# Replacing residues in an antibody against STARD5

The target is StAR-related lipid transfer protein 5 (STARD5) from Bos taurus.

Target sequence: MDLATAAQVSEAVAEKMLQYRRDKSGWKICREGNGVSVSWRPSVEFPGNLYKGEGIVNGTPEQVWDCVKPLAGTLRAQWDENVNSFEIIESLTDTLLFSRTTTPSAVMKLISPRDFVDLILVRTYEDGTISSNAANVEHPSCPPNPAYVRGFNHPCGCFCEPLPGEPNKTSLVTFFQTDLSGYLPQSVVDSFFPRSMAGFYANLEKAVKKFFG

Starting antibody Fv, with the heavy chain (HC) and light chain (LC) each numbered sequentially: VH: QVQLQESGPGLVRPSQTLSLTCTVSGYSISSGYSWSWVRQPPGRGLEWIGYIYYSGSTTYNPSLKSRVTMLRDTSKNQFSLRLSSVTAADTAVYYCARLEVTFRGTIYFDYWGQGSLVTVSS VL: DIQMTQSPSSLSASVGDRVTITCRASQDISSYLNWYQQKPGKAPKLLIYRASSLQSGVPSRFSGSGSGTDFTFTISSLQPEDIATYYCQQSYSTPYTFGQGTKVEIK

Structure prediction before any mutation:
């Protein structure tokens, strides 16, 4: 997929992410504590849920971004327990790329390892917010691999937002709507994502302190 | 309802510039999509010429790139094609078309004009 | 550029026949392939997008399949109104390219 085609597709993904960020209705809190909330609503993309994580991270926006960015030089795989590997398959620009992410087994091995192939766009906004915007894409270099269940990311990513007057704190809003594929009980899936999202914020707090503290 | 209409001269002399305008109604060309030209020589297949993205950037078929310019006039909701140094090989029906792009990677031409035959002849 | 080779170039069939058209890409384009119908004197009309997805309002007798380099378009039961030229088109990378077309006629 060339730059012109990928740019158009990724712009469509990013516009969907903005719609999720701006829509304040229909969210139901399913987990809350330690300054983090996880909310959900039914996904319109697949028979599953769209999850929103919201939390304040003790770190500058640049520090938090270095820990979460889906780009070259990211720290993400060093600390995120849900990311076994992050591989850049092809970079079209510094902010537009194809990736393959693998996950470990989860929920006492009820969820076997998955791989995900995504098109990723990073946007910067006038207020200093940086967003990551990802969705499933096919890439000839990444055919299905029998060692993994091929998952499917519907529009997902994060908004890494400065807090006015608080340069050492960052608002991080995350969105996930992931089809894990395979034959999984819905109750397992519904408990996995909120717990994993809460754990992500806790581990991110520790990572920022470890790498920049 | 989105509609596209080509306009311009039906006859162009060799070595001159072919100029066509597409007038769009029912959608603002600066609000989304890519706006394309596709041509079809008589009795032959289709050739994509290029598009202008809703933000204004252009992408052209490399086979024509040295001779093609596309512009837009957002106040008239129009986009245009200029093809320089034409020869008889440039005789074709010229279509303007909208390129649909979705976040699911779906890309296709969803709305087309009626087509305008341009003949290059001395 | 990605070349799209379509075959046959023309065919004749009876009403009710199953019609099959093939399209081959010069490189792996995954499933990023569309099918269009063009009737004489008209602009092309999208029938199938992303190899196998039926566009809204298109009769279910039309279908598509394939991935990678080899793609197939099928009319399960040919109707008189299906007389047209059919084109495949890859949307994987610019320049977006079309097959040479397949003219379908009734015997």
């Amino acid at each position: 997929m060339d730059l012109a085609t990928a740019a158009q597709v990724s712009e469509a993904v990013a516009e969907k992410m903005l719609q999720y960020r701006r829509d304040k209705s229909g969210w139901k809190i399913c987990r809350e504590g330690n300054g983090v909330s996880v909310s959900w609503r039914p996904s319109v993309e697949f028979p599953g849920n769209l999850y929103k994580g919201e939390g304040i991270v003790n770190g500058t926006p640049e520090q938090v971004w270095d820990c979460v960015k889906p780009l070259a030089g990211t720290l993400r795989a060093q600390w995120d327990e849900n990311v076994n590997s992050f591989e850049i398959i092809e970079s079209l620009t510094d902010t537009l790329l194809f990736s393959r992410t693998t996950t470990p087994s989860a929920v006492m091995k009820l969820i076997s390892p998955r791989d995900f192939v995504d098109l990723i766009l990073v946007r910067t906004y006038e207020d200093g917010t940086i967003s990551s915007n990802a969705a499933n894409v096919e890439h000839p270099s990444c055919p299905p691999n029998p060692a993994y269940v091929r998952g499917f990311n519907h529009p997902c990513g994060c908004f890494c937002e400065p807090l006015p007057g608080e340069p050492n704190k960052t608002s991080l809003v995350t969105f996930f709507q992931t089809d894990l594929s395979g034959y999984l009980p819905q109750s397992v899936v519904d408990s996995f994502f909120p717990r994993s999202m809460a754990g992500f914020y806790a581990n991110l707090e520790k990572a920022v302190k470890k790498f920049f503290g | 309802q989105v509609q596209l209409q080509e306009s311009g001269p039906g006859l162009v002399r060799p070595s001159q510039t072919l100029s066509l305008t597409c007038t769009v109604s029912g959608y603002s060309i600066s609000s989304g999509y890519s706006w394309s030209w596709v041509r079809q020589p008589p009795g032959r297949g289709l050739e994509w010429i290029g598009y202008i993205y809703y933000s204004g950037s252009t992408t052209y078929n490399p086979s024509l790139k040295s001779r093609v310019t596309m512009l837009r006039d957002t106040s008239k909701n129009q986009f245009s094609l200029r093809l320089s140094s034409v020869t008889a090989a440039d005789t074709a029906v010229y279509y303007c078309a909208r390129l649909e792009v979705t976040f699911r990677g779906t890309i296709y031409f969803d709305y087309w004009g009626q087509g305008s035959l341009v003949t290059v002849s001395s | 550029d990605i070349q799209m080779t379509q075959s046959p170039s023309s065919l004749s069939a009876s009403v009710g026949d199953r019609v099959t058209i093939t399209c081959r890409a010069s490189q792996d384009i995954s499933s990023y392939l569309n099918w269009y119908q063009q009737k004489p004197g008209k602009a092309p009309k999208l029938l199938i997008y992303r190899a196998s997805s039926l566009q809204s309002g298109v009769p279910s007798r039309f279908s598509g399949s394939g991935s990678g380099t080899d793609f197939t378009f099928t009319i399960s039961s040919l109707q008189p109104e299906d007389i047209a030229t059919y084109y495949c088109q890859q949307s994987y990378s610019t320049p977006y390219t079309f097959g040479q077309g397949t003219k379908v006629e009734i015997k």

All structures and binding changes described here are computed predictions, not measurements.

## Mutant 1

The first replacements are HC S55R, F103M and R104Y. HC S55, in CDR-H2, has no lasting target contact. In CDR-H3, F103 rests against target A12, V13, K16, E45 and P155, while HC R104 only grazes target E45.

Predicted binding is greatly improved over the starting design, and this mutant becomes the reference, the design on which further replacements are made. HC Y104 lies against target A135, N136, F152, H154 and P155 and hydrogen-bonds to H154. HC M103 keeps only target K16 and P155. HC R55 forms a salt bridge with target E11 but also approaches the like-charged R123. Tyrosine plausibly suits its patch by offering both a broad ring and a polar group, although the gain cannot be assigned to any one replacement.

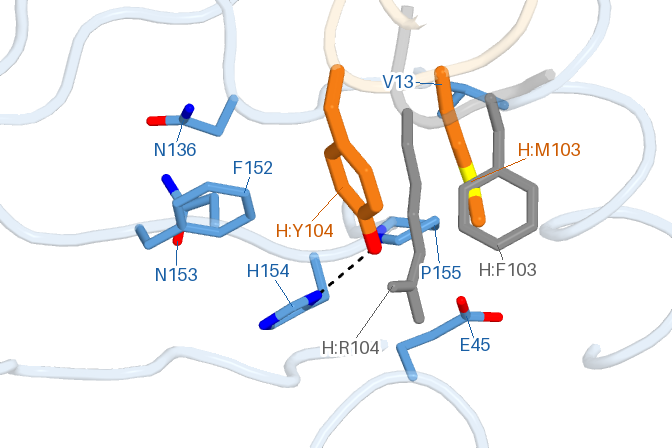
HC F103M and R104Y near target V13, E45, N136, F152, H154 and P155, with old side chains gray, new ones orange and target residues blue. Each close-up shows one of several predicted models, with close polar atoms joined by dashes; the description keeps to bonds found in a majority of the models.

## Mutant 2

HC M103L is combined with LC R24Q, Q55E and S91T. The methionine touches target K16 and P155, whereas none of the LC residues engages the target consistently.

The predicted effect is negative, so the reference stays. HC L103 adds target A12 and V13, and LC T91 brushes target T5. Elsewhere, LC R50 gains a salt bridge to target E138, but HC Y51 loses its hydrogen bond to target Q8, and packing is lost at target T5 and D2. These losses near the target's N-terminus may outweigh the gains.

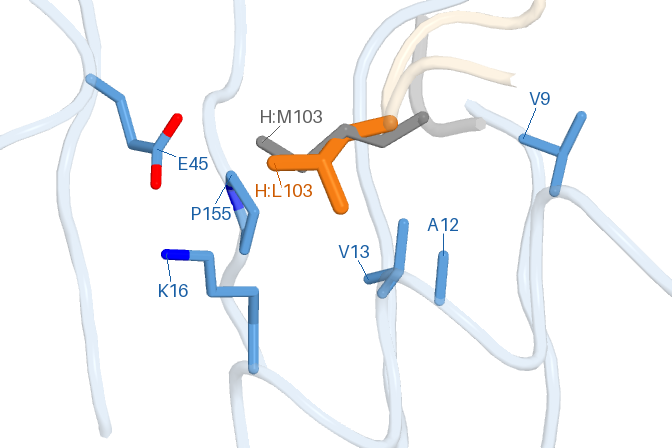
HC M103L beside target V9, A12, V13, K16, E45 and P155.

## Mutant 3

HC M103L now comes with HC Y54H and LC Y92W. HC M103 contacts target K16 and P155, and HC Y54 has no regular partner. LC Y92, in CDR-L3, sits against target M1 and P140 and hydrogen-bonds to the M1 backbone.

Predicted binding is essentially unchanged, and the replacements are not kept. HC L103 again adds target A12 and V13. LC W92 reaches target H139 but gives up the hydrogen bond, and LC Y32 loses target M1. The larger ring may simply trade a polar interaction for more surface contact.

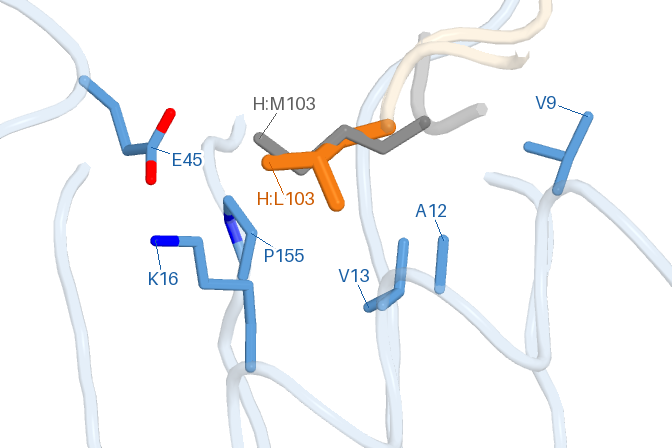
HC M103L with target A12, V13, K16 and P155 nearby.

## Mutant 4

This mutant carries only HC Y54H and M103L, changing a CDR-H2 tyrosine without stable contacts and the methionine that meets target K16 and P155.

The pair is predicted to be harmless but brings no gain, leaving the reference in place. Leucine picks up target A12 and V13, while HC I107 loses target T5. Comparison with mutant 3 suggests that LC Y92W itself makes little difference.

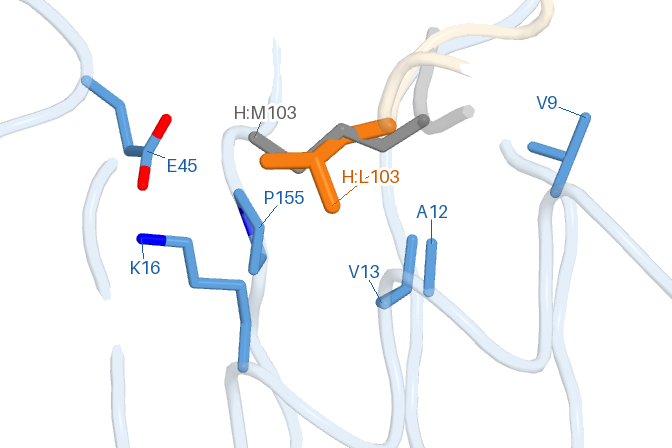
HC M103L and the surrounding target residues, including A12, V13, K16 and P155.

## Mutant 5

HC E100T in CDR-H3 is paired with LC S91T in CDR-L3. Neither original residue holds a contact with the target.

The modelled interaction is about as strong as before, and neither replacement is carried forward. HC T100 still has no partner, and LC T91 only skims target T5. HC M103 gains target A12 and V13 as HC I107 loses target T5, small shifts that may offset each other.

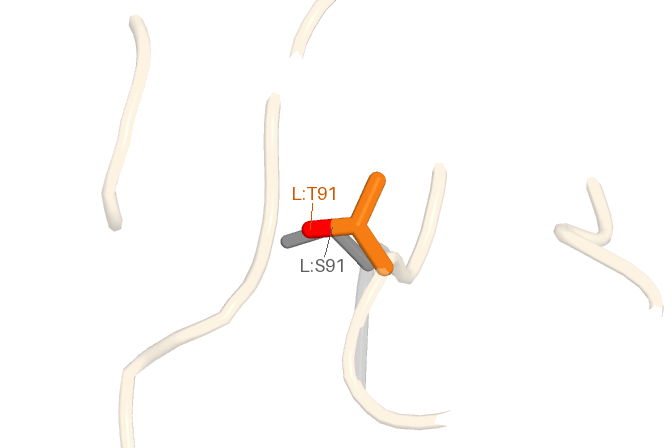
LC S91T, with no target residue near enough to be drawn.

## Mutant 6

HC E100Q, M103L and I107V are made together with LC S91T. HC M103 touches target K16 and P155, and HC I107 leans on target T5. The other two residues lack persistent contacts.

The combination is predicted to be slightly helpful and becomes the reference. HC L103 contacts target A12, V13 and P155, the shorter HC V107 hardly reaches target T5, and HC Q100 and LC T91 remain unengaged. Target E138 gains contact with LC S30 and a salt bridge with LC R50. Those gains also occur in mutants 2 and 4, so the contacts do not readily explain this small benefit.

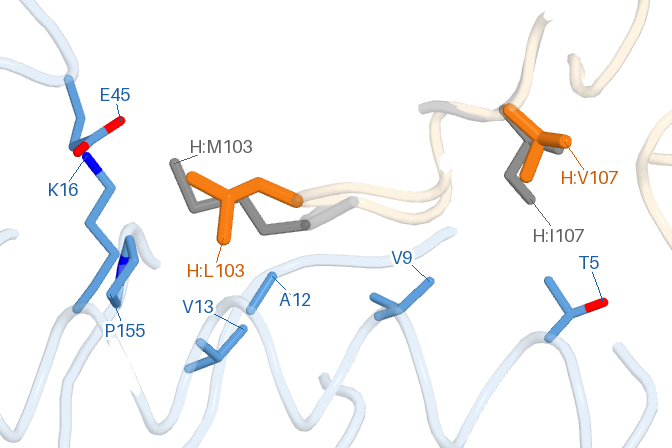
HC M103L and I107V near target T5, V9, A12, V13, K16 and P155.

## Mutant 7

The replacements are HC T102V, LC Q55E and the reversion LC T91S. HC T102 lightly touches target V9 and A12, while neither LC residue has a steady partner.

The modelled interaction gets weaker, and mutant 6 remains the reference. HC V102 makes no lasting contact, and LC S91 grazes target T5. HC L103 loses target A12, and LC R50 loses its salt bridge to target E138. Exchanging threonine's hydroxyl for a methyl group might alter how CDR-H3 sits, but that replacement is not tested alone.

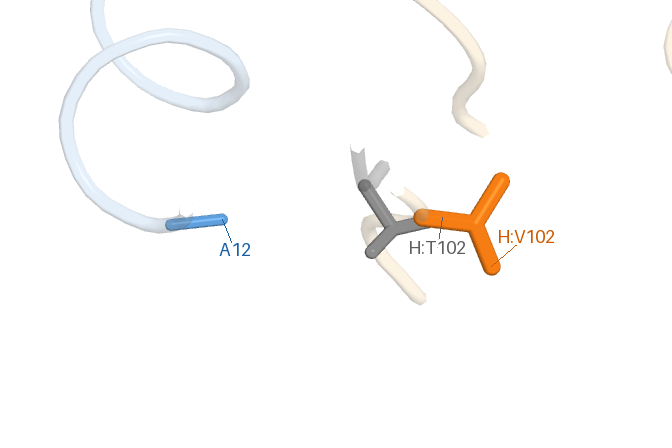
HC T102V next to target A12.

## Mutant 8

A single replacement, HC I29F, enlarges a CDR-H1 residue that has no stable contact with the target.

The predicted effect is neutral, and the reference keeps isoleucine. Phenylalanine does not engage the target either, although LC R50 gains some packing against target E138. The added bulk seems to be tolerated without contributing to the interface.

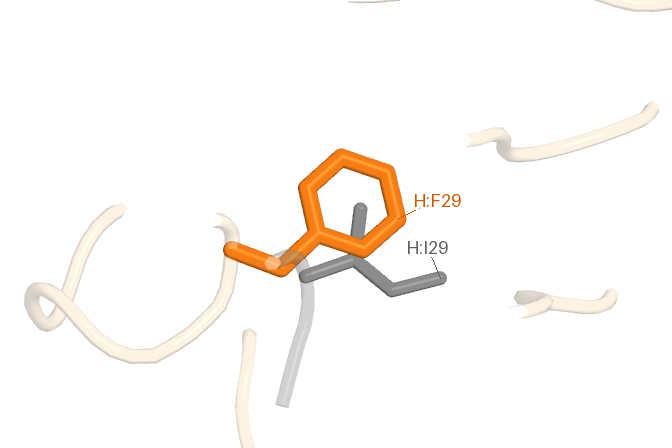
HC I29F, with no target residue close enough to show.

## Mutant 9

HC Y54H is combined with LC T91S and Y92W. Of the old residues, only LC Y92 engages the target, touching M1 and P140 and hydrogen-bonding to the M1 backbone.

Predicted binding is about unchanged, so the reference stands. As in mutant 3, LC W92 adds target H139 and loses the hydrogen bond, while LC Y32 loses target M1. LC S93 gains a hydrogen bond to target D2. Again, the exchange looks roughly even.

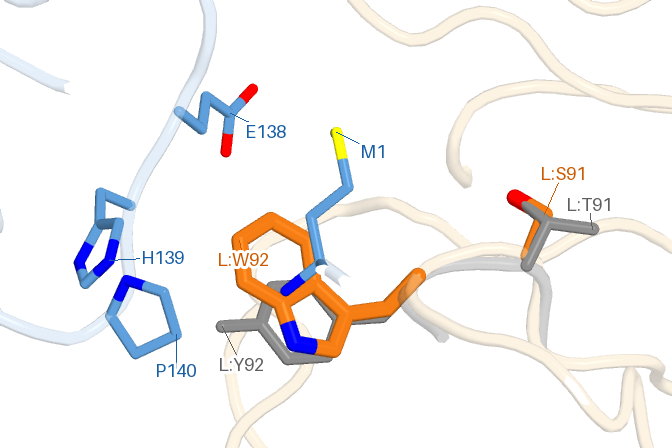
LC Y92W and T91S with target M1, E138, H139 and P140.

## Mutant 10

HC L103M restores methionine, and LC Q55E adds a negative charge to CDR-L2. The leucine touches target A12, V13 and P155, and the glutamine has no regular contact.

This pair is expected to enhance affinity and becomes the reference. HC M103 exchanges target A12 and V13 for K16, and HC V101 gains target T5. LC E55 stays unengaged, and salt bridges are lost between HC R55 and target E15 and between LC R50 and target E138. Flexible, unbranched methionine may fit better in this background. However, mutant 4 shows little difference with leucine, and an indirect contribution from LC E55 is possible.

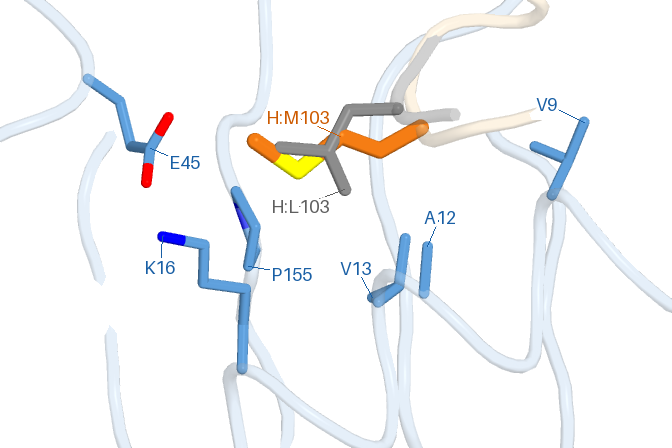
HC L103M beside target A12, V13, K16 and P155.

## Mutant 11

HC M103W alone puts tryptophan where methionine contacts target K16 and P155.

Predicted binding is sharply reduced, and methionine stays. HC W103 touches target A12, V13, K16, E45 and P155. Its neighbour HC Y104 loses target N136 and gains a hydrogen bond to E45, while HC V101 shifts from target T5 to V9. The bulky double ring probably pushes the loop out of its preferred position, showing that wider contact need not mean a better fit.

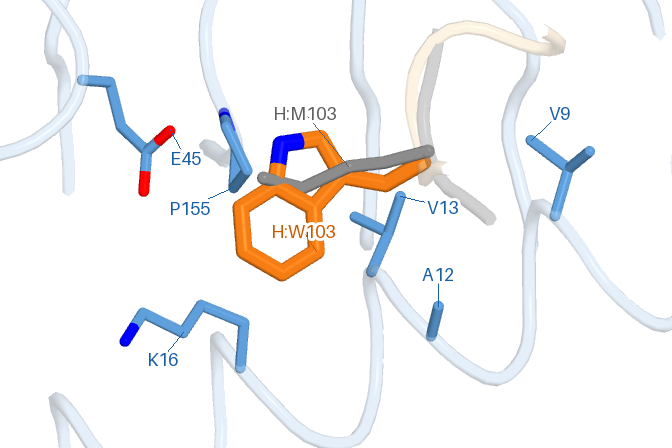
HC M103W among target A12, V13, K16, E45 and P155.

## Mutant 12

HC M103Y is paired with HC Q100T. The methionine meets target K16 and P155, while the glutamine has no consistent partner.

These replacements are predicted to be harmless, with no clear gain, and are not adopted. HC Y103 reaches the same target residues as tryptophan, but HC Y104 keeps its contacts. HC R55 regains its salt bridge to target E15, and HC T100 remains unengaged. A single ring appears to fit where the double ring does not.

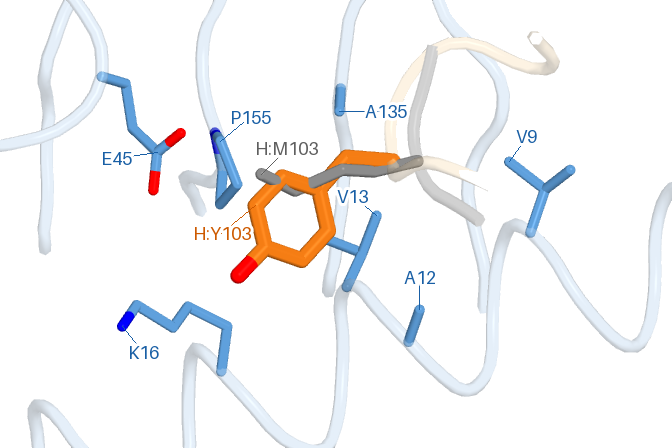
HC M103Y near target A12, V13, K16, E45, A135 and P155.

## Mutant 13

HC Q100R and M103L are joined by LC R24Q. Among the old residues, only HC M103 has firm target contacts, at K16 and P155.

The set is expected to reduce affinity slightly, so the reference is retained. HC L103 adds target A12 and V13, and neither other new residue engages the target. LC R50 recovers its salt bridge to target E138, while HC V101 loses target T5. Mutant 12 tolerates that same loss, so the cause is unclear.

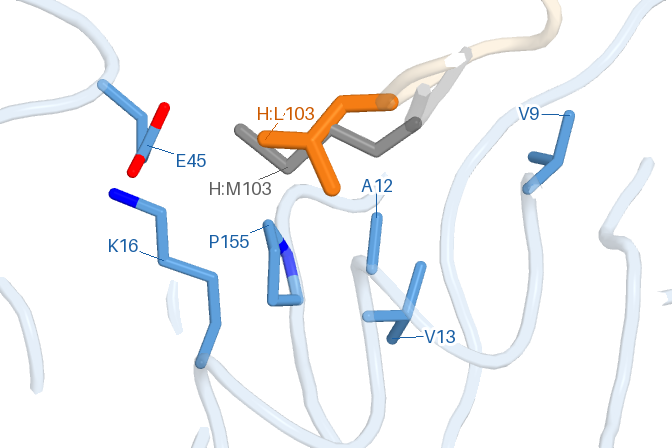
HC M103L alongside target V9, A12, V13, K16 and P155.

## Mutant 14

The replacements are HC S34Y, HC Y104V and LC S31H. HC S34 hydrogen-bonds to target Q8, and LC S31 to target E138. HC Y104 covers target A135, N136, F152, H154 and P155, with a hydrogen bond to H154.

The mutant is predicted to be very harmful and is discarded. Its position on the target cannot be predicted reliably, so its new contacts are unknown. Large rings may not fit where the serines sit, and valine lacks tyrosine's reach and hydroxyl, but these effects cannot be separated.

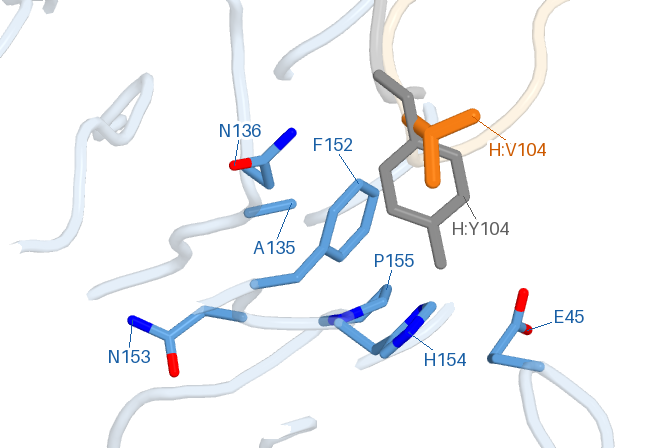
HC Y104V with target A135, N136, F152, H154 and P155.

## The resulting design

Mutant 10 is the best design overall, with a confidently modelled interface and predicted binding far above that of the start. It carries HC S55R, E100Q, F103M, R104Y and I107V, plus LC Q55E and S91T.

Final sequence: VH: QVQLQESGPGLVRPSQTLSLTCTVSGYSISSGYSWSWVRQPPGRGLEWIGYIYYRGSTTYNPSLKSRVTMLRDTSKNQFSLRLSSVTAADTAVYYCARLQVTMYGTVYFDYWGQGSLVTVSS VL: DIQMTQSPSSLSASVGDRVTITCRASQDISSYLNWYQQKPGKAPKLLIYRASSLESGVPSRFSGSGSGTDFTFTISSLQPEDIATYYCQQTYSTPYTFGQGTKVEIK

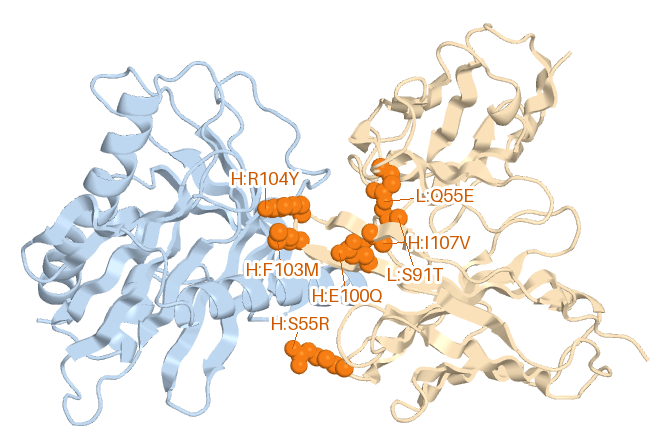
The whole final complex, with the target pale blue, the antibody pale orange and side chains that differ from the start as orange spheres.

## What STARD5 wants from a binder

The predictions favor tyrosine at HC 104, spread across the target patch around F152, H154 and P155. It arrives with the largest gain, alongside HC M103 and R55, although the arginine keeps no steady salt bridge in the final design. At HC 103, they favor a moderately sized, largely nonpolar side chain near target K16 and P155. The best design has methionine, and leucine and tyrosine are tolerated in some combinations.

The favored designs also preserve a polar network. HC S34 and Y51 hydrogen-bond to target Q8, LC S31 and Y32 to target E138, and LC Y92, S93, T94 and Y96 to the target's N-terminal M1, D2 and T5. Within this network, LC 92 also accepts tryptophan.

The predictions argue against tryptophan at HC 103, and against enlarging HC S34 and LC S31 while shrinking HC Y104. Extra contacts or salt bridges alone are a poor guide to predicted affinity here, so each replacement is best judged together with what it disturbs.